# Recognition of a CHC2-Type Zinc Finger Protein by a Helical Minibinder

Target sequence: MTPEPLAFPRAARSTTTGLIAWVNEELDLRDVVEKTRPETALRDAGKGCIGWCPWHDDTSAQSDGTPGTPSLYVVRDKLHGWSWRCLSTNCGANSGPMHHAFDWLLWHCAGQLPQAMALANEWKGQRDE

Starting binder sequence: MTYEEVIEAYKELIDFMEALEAFIEKELKKEKSEELENLLEVVRYYKGKFRKVLRQLERRYDEEKIEAYYEYYEYMKRVFERIFEELVKELR

The target came from a zinc finger CHC2-type domain-containing protein of Ktedonobacterales. Its site combined a hydrophobic patch (Ile20, Phe102, Leu106, Trp107, Leu113 and Met117), the acidic Asp103, accessible backbone at Leu19 to Ala21, and a largely looped stretch from Thr89 to His100. The 92-residue binder approached with its second and third helices.

Every structure and every verdict on binding here was computed, not measured. Each round modified the baseline, meaning the best design so far, and substitutions were carried forward only when the variant improved on it.

## Round 1: L39N, K49S and A68L

In helix 2, Leu39 rested on target Met117, while Lys49 hydrogen-bonded to target His99 and formed a salt bridge with Asp103. Ala68 in helix 3 grazed the target around Gly92. Together, the substitutions severely compromised predicted affinity and were dropped. No reliable complex emerged, so lost charge pairing and hydrophobic packing were only plausible causes.

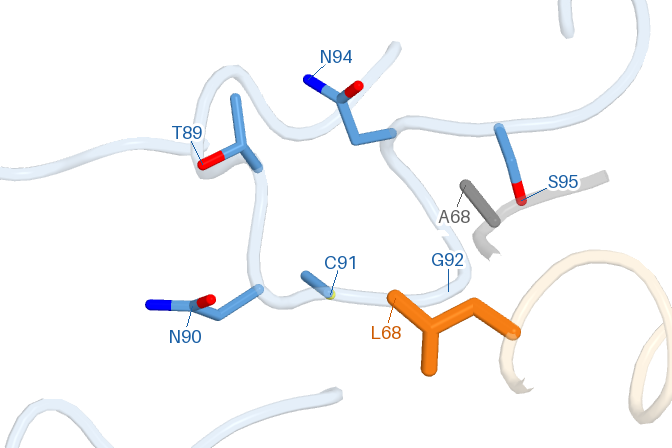
A68L beside target Thr89, Gly92 and Ser95, with the old side chain gray, the new one orange and target residues blue. The close-ups each come from a single predicted structure, whose polar contacts are dashed; the discussion ignores those that don't recur across predictions.

## Round 2: V42A, E64R and E67R

Val42 in helix 2 lay against target Ile20, Phe102, Leu113 and Met117. In helix 3, Glu64 skimmed target Thr89 and Glu67 had no stable partner. The variant was predicted to bind more strongly and became the baseline. Ala42 retained only target Leu113, neither arginine made lasting contact, and binder Tyr45 gained a hydrogen bond to target Asn24. A smaller residue may have let helix 2 settle differently, although no substitution was isolated.

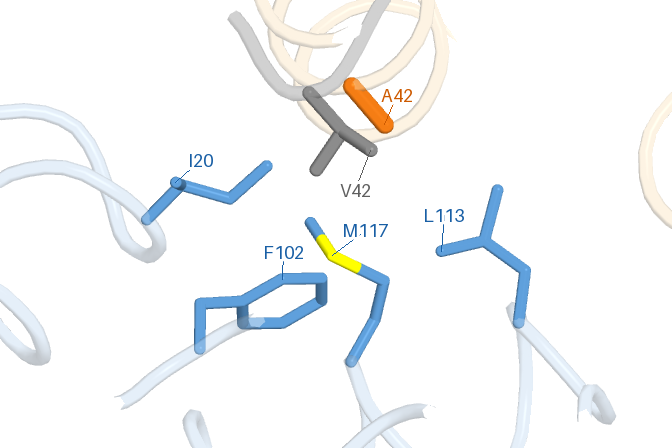
V42A among target Ile20, Phe102, Leu113 and Met117.

## Round 3: V53Q, R55L and Y72V

Binder Val53 and Tyr72 both met target Pro97, the tyrosine also reaching Gly96, while binder Arg55 was unengaged. Computed affinity went down, and the baseline stood. Gln53 touched target Gly96 and Pro97, Val72 met target Gly92, and binder Phe80 lost target Leu113. Valine may have been too small to replace an aromatic ring against this loop.

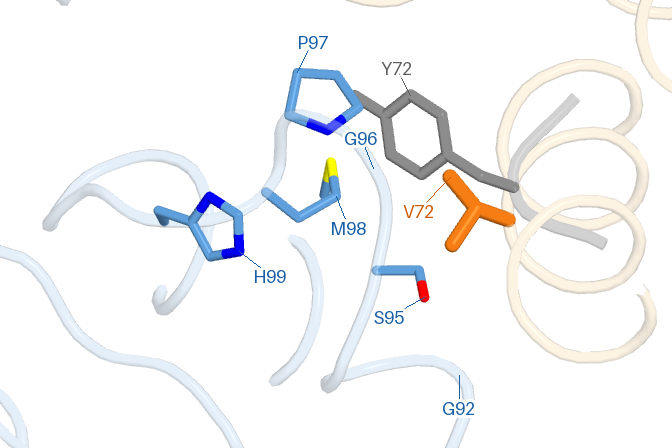
Y72V near target Gly92, Gly96 and Pro97.

## Round 4: E37D, E41R and Y45H

Along helix 2, Glu37 had no steady partner, Glu41 hydrogen-bonded to the target backbone from Leu19 to Ala21, and Tyr45 bonded to target Asn24 and Asp103 while covering Ile20. This form gripped less tightly in the model and was discarded. Arg41 bonded instead to the backbone of target Thr16, and His45 kept only the Ile20 packing. A carboxylate suits the exposed amides at the start of a helix, so losing it probably hurt, as may the shorter reach of histidine.

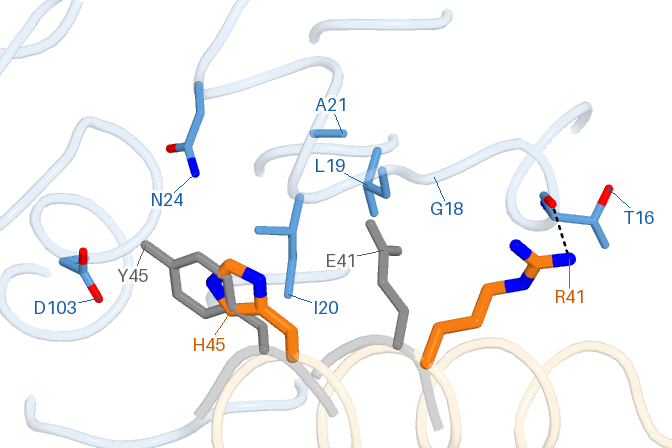
E41R and Y45H with target Thr16, Leu19 to Ala21, Asn24 and Asp103.

## Round 5: Y45R, Y46L and R55N

Binder Tyr45 and Tyr46 both hydrogen-bonded to target Asp103, the first covering target Ile20 and the second Phe102 and Leu106. Binder Arg55 was unengaged. The variant was expected to bind far less tightly and was rejected. Its placement was uncertain, but presumably neither arginine nor leucine could reproduce tyrosine's combination of ring and hydroxyl.

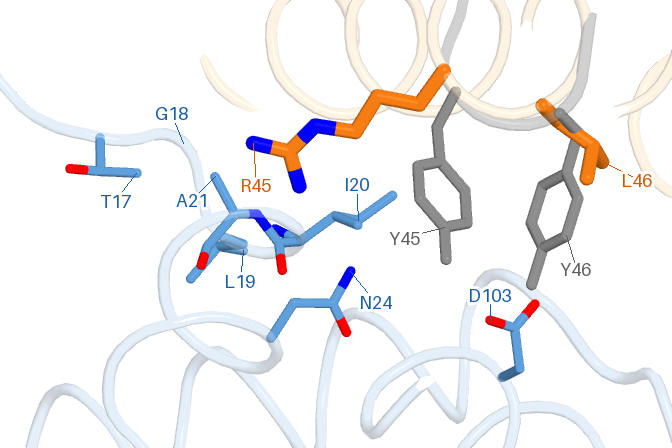
Y45R and Y46L laid onto the earlier pose, near target Ile20, Asn24 and Asp103.

## Round 6: N38F, Y45K and Y46K

Binder Asn38 leaned on target Met117, and the same tyrosines converged on target Asp103. The substitutions made a much looser binder in the prediction and were not kept. No dependable binding geometry was found. Positive charge alone was apparently no replacement for aromatic packing around the aspartate, though Phe38 may have shared the blame.

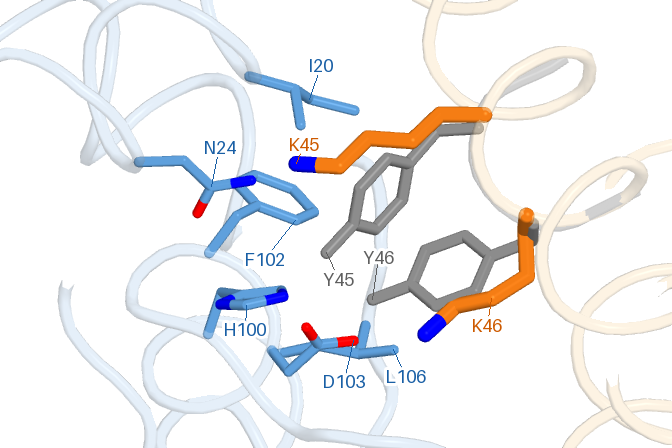
Y45K and Y46K laid onto the earlier pose, near target Ile20, Phe102, Asp103 and Leu106.

## Round 7: V53T and Y75F

Val53 in helix 2 touched target Pro97. Tyr75 in helix 3 lay against target Trp107 and Gly111, hydrogen-bonding to the glycine backbone. Introduced into the binder, the pair improved predicted affinity and set a new baseline. Thr53 met target Gly96, Phe75 spread across target Leu106, Trp107, Ala110 and Gly111, and binder Lys49 bonded to target His99. Broader nonpolar contact may have outweighed the lost hydroxyl, but the credit could not be divided between the substitutions.

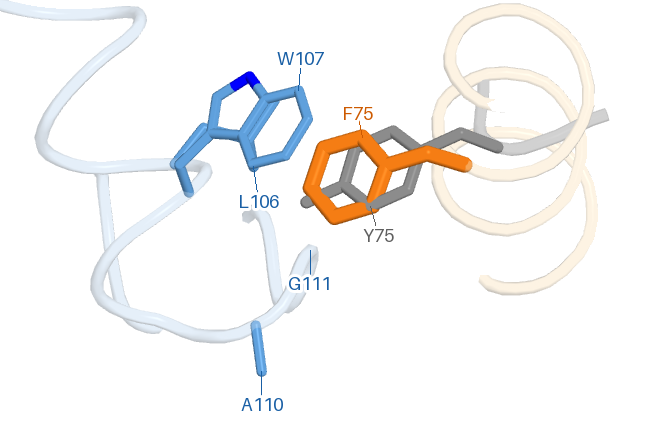
Y75F against target Leu106, Trp107, Ala110 and Gly111.

## Round 8: K32P, Q56E and R67E

Lys32, in a binder loop, had no steady partner, while binder Gln56 and Arg67 touched target Gly96 and Asn90, respectively. Predicted binding was on par with the baseline, which was retained. Pro32 stayed unengaged and the glutamates only brushed those partners, suggesting that these edge contacts mattered little.

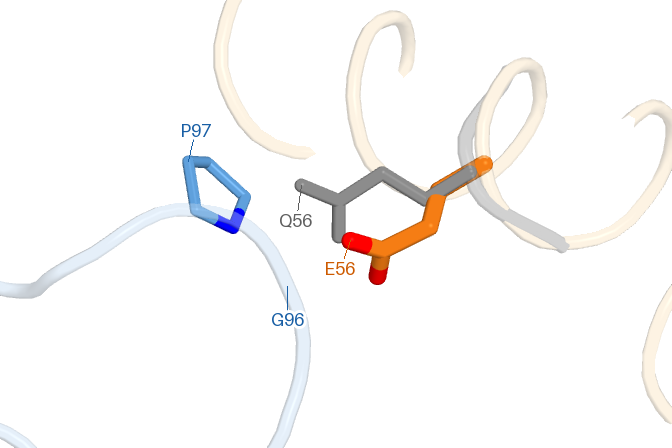
Q56E beside target Gly96 and Pro97.

## Round 9: K32P and K52A

The loop substitution returned alongside a truncation of binder Lys52, which rested on target Pro97. Computed affinity stayed level, and neither was adopted. Ala52 still reached the proline, so the long charged side chain seemed dispensable.

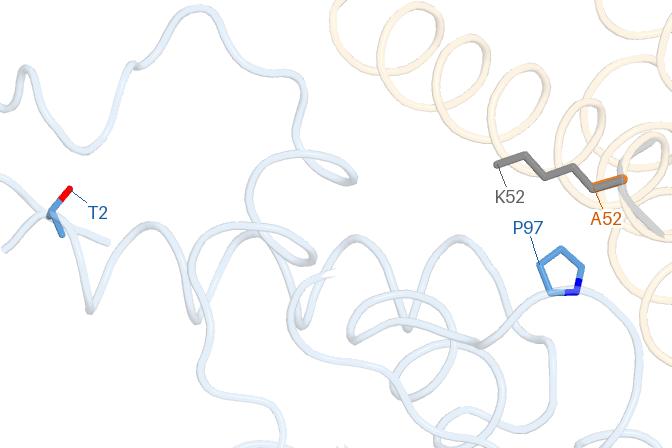
K52A with target Thr2 and Pro97.

## Round 10: N38D, K52R and R82E

Binder Asn38 contacted target Leu19 and Met117, Lys52 met target Pro97, and Arg82 in helix 3 bonded to the backbone of target Ala110. This form gripped about as tightly in the model, leaving the baseline unchanged. Asp38 and Arg52 preserved the packing, whereas Glu82 merely grazed target Gln112. The lost hydrogen bond was apparently worth little.

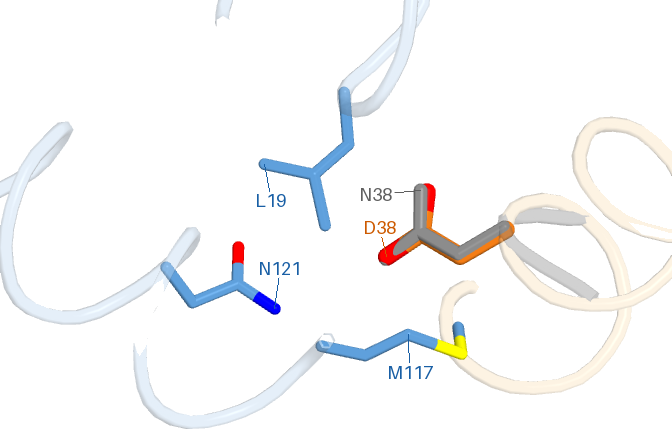
N38D near target Leu19, Met117 and Asn121.

## Round 11: E25V and R82L

Glu25 in helix 1 lay outside the interface, and binder Arg82 bonded to target Ala110. The variant was expected to bind about as well as the baseline and was set aside. Neither new residue engaged the target, again implying that the arginine was optional.

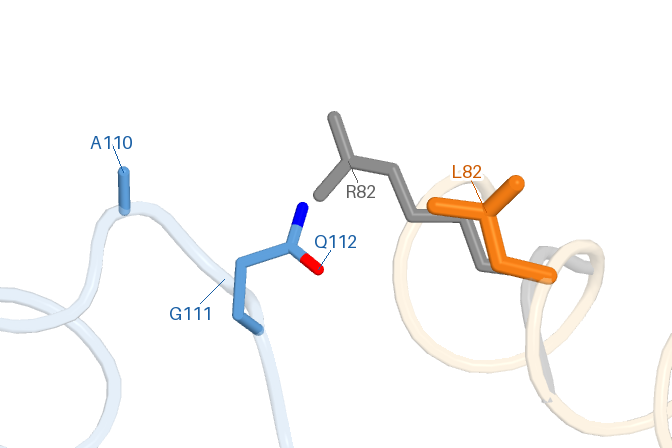
R82L near target Ala110, Gly111 and Gln112.

## Round 12: N38D, L40E and A68I

Binder Asn38 touched target Leu19 and Met117, binder Leu40 was unengaged, and Ala68 bonded through its backbone to target Ser95. The substitutions made the modelled binding neither tighter nor looser and were not retained. Ile68 kept that bond and added packing on target Thr89, Asn90, Cys91 and Asn94, but binder Lys65 lost its hold on Thr89 and Asn94. Gains and losses may have cancelled.

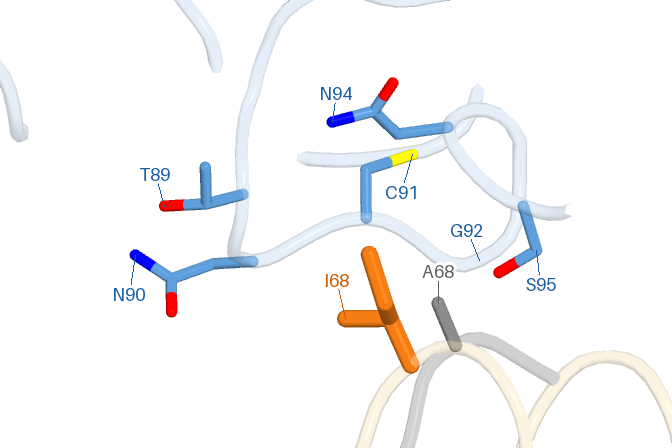
A68I beside target Thr89 to Gly92, Asn94 and Ser95.

## Round 13: N38Q, K52A and R82N

Binder Asn38 rested on target Leu19 and Met117, Lys52 met target Pro97, and Arg82 bonded to target Ala110. With all three replaced, predicted affinity was conserved and the baseline remained. Gln38 exchanged Met117 for a hydrogen bond to target Asn121, Ala52 kept the proline, and Asn82 skimmed target Gln112. These rim positions appeared permissive.

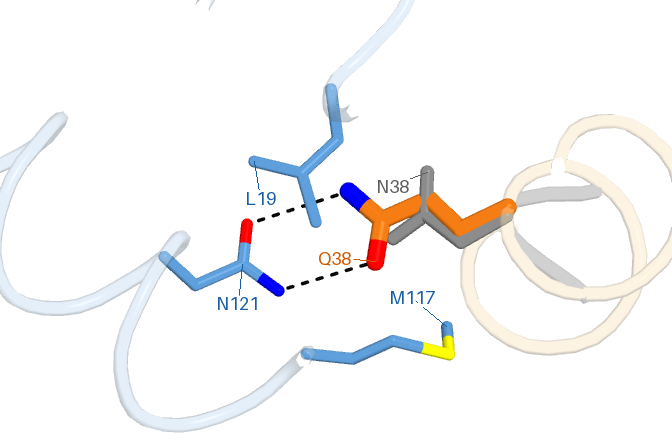
N38Q with target Leu19, Met117 and Asn121.

## Round 14: E71N and V79L

In helix 3, Glu71 bonded to the backbone of target Gly92, and Val79 sat against target Leu106 and Gly111. The variant was predicted to bind more weakly and was dropped. Asn71 lost contact, Leu79 kept the same partners, and binder Lys49 lost its bond to target His99. Either the missing glutamate or the added bulk could have been responsible.

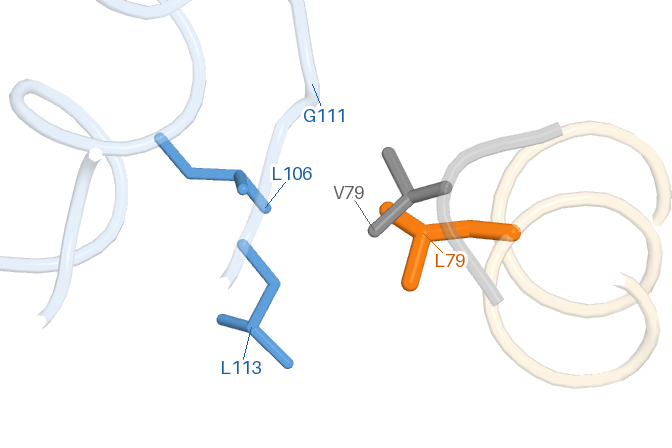
V79L against target Leu106, Gly111 and Leu113.

## Round 15: E25Q, R44M and F75I

Binder Glu25 and Arg44 had no lasting contacts, whereas Phe75 covered target Leu106, Trp107, Ala110 and Gly111. Computed affinity was essentially flat, so the baseline held. Ile75 retained only Trp107, suggesting that a nonpolar side chain could serve here without a ring.

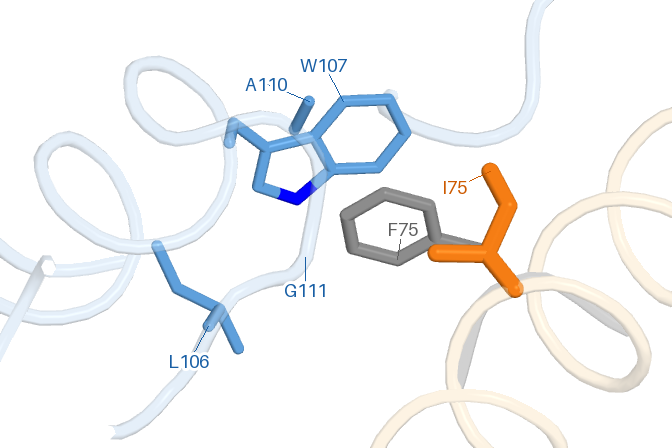
F75I beside target Leu106, Trp107, Ala110 and Gly111.

## Round 16: E34K, Y72F and E86N

Binder Tyr72 lay against target Gly92, Ser95, His99 and Trp107, while binder Glu34 and Glu86 were unengaged. This form held on about as tightly in the model and was not adopted. Phe72 kept those partners except Trp107. Read alongside the earlier valine variant, this suggested that the ring mattered more than its hydroxyl.

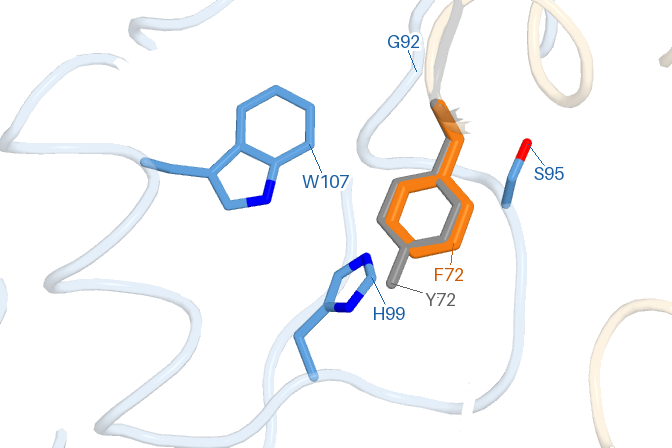
Y72F among target Gly92, Ser95, His99 and Trp107.

## Round 17: E41N and V79Y

Binder Glu41 bonded to the target backbone from Leu19 to Ala21, and Val79 touched target Leu106 and Gly111. The variant was expected to bind far less tightly and was rejected. Asn41 lost the backbone bonds and only touched target Ile20, while Tyr79 kept only Gly111. A short neutral amide probably could not cap the target helix, and the large ring may have compounded the loss.

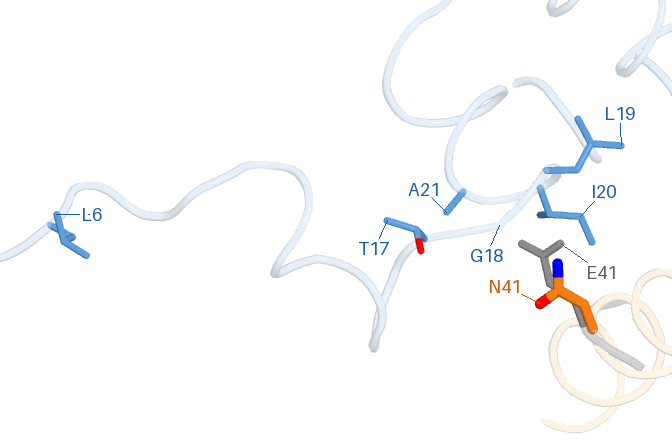
E41N near target Gly18, Leu19, Ile20 and Ala21.

## Round 18: E37W and V79L

Binder Glu37 had no steady partner, and Val79 lay on target Leu106 and Gly111. The pair made a looser binder in the prediction and was discarded. Trp37 stayed unengaged and Leu79 found no new partners, while binder Lys65 and Ala68 lost bonds to target Asn94 and Ser95. This second setback with leucine suggested that bulk at position 79 disturbed the seating of helix 3.

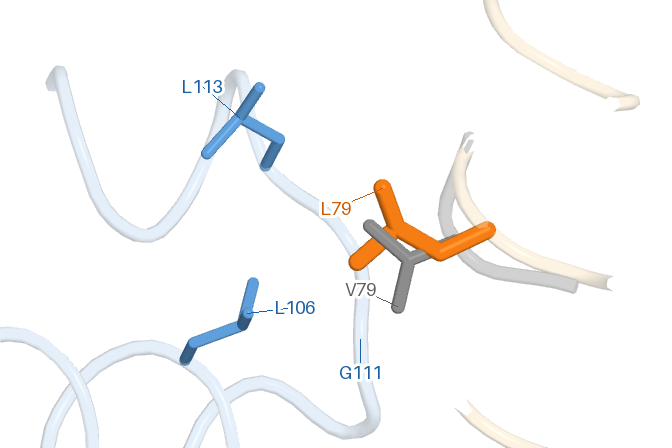
V79L with target Leu106, Gly111 and Leu113.

## Round 19: K49V, T53L and Q56S

In helix 2, Lys49 lay along target Pro97, bonded to His99 and paired with Asp103, while Thr53 and Gln56 touched target Gly96. The substitutions compromised predicted affinity and were not kept. Leu53 met target Pro97, but Val49 and Ser56 made no stable contact. Loss of the lysine's salt bridge and hydrogen bond was a likely cause, although it was not isolated.

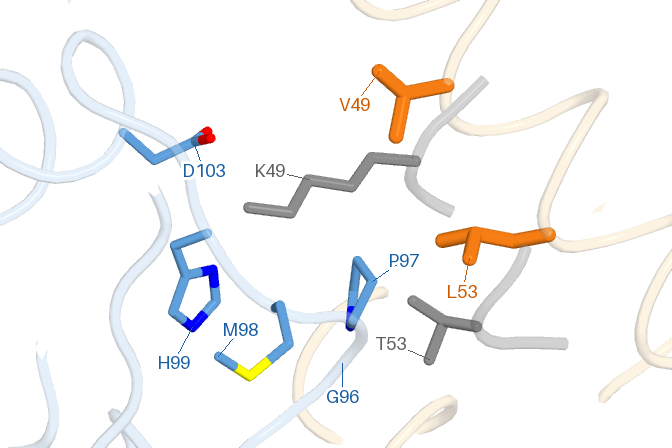
K49V and T53L near target Gly96, Pro97, His99 and Asp103.

## The resulting design

The best design came from round 7 and carried V42A, V53T, E64R, E67R and Y75F. Its interface was confidently modelled, and it was predicted to bind better than the starting design.

Final binder sequence: MTYEEVIEAYKELIDFMEALEAFIEKELKKEKSEELENLLEAVRYYKGKFRKTLRQLERRYDERKIRAYYEYYEFMKRVFERIFEELVKELR

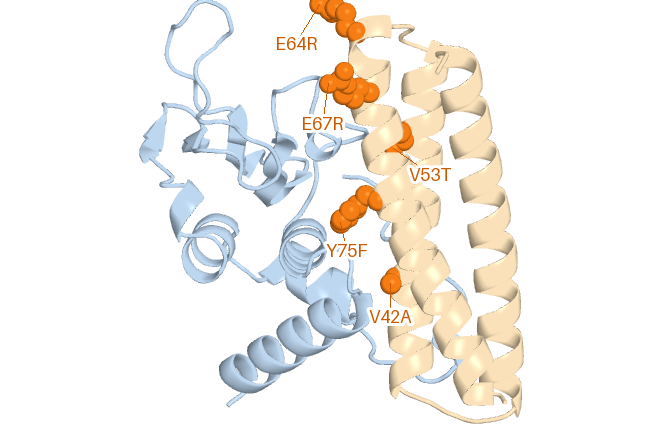
The final complex, with the target pale blue, the binder pale orange and side chains that differ from the start as orange spheres.

## What the target asked of a binder

On binder helix 2, the predictions favored glutamate at 41 for the target backbone at Leu19 to Ala21, tyrosines at 45 and 46 to cover hydrophobic surface while bonding to target Asp103, and lysine at 49 to pair with that aspartate. Alanine at 42 and threonine at 53 accompanied the gains.

On helix 3, they favored an aromatic ring at 72, a nonpolar residue at 75 against target Trp107, and a compact valine at 79. Binder Met76, Phe80 and Ile83 completed the packing around target Leu106 and Leu113 but were never varied. Binder positions 38, 52 and 82 tolerated varied chemistry without predicted benefit.

Because substitutions always came in groups, these preferences remained inferences. The predictions argued most consistently against removing the binder's Glu41 or Lys49, replacing its paired tyrosines, or enlarging Val79.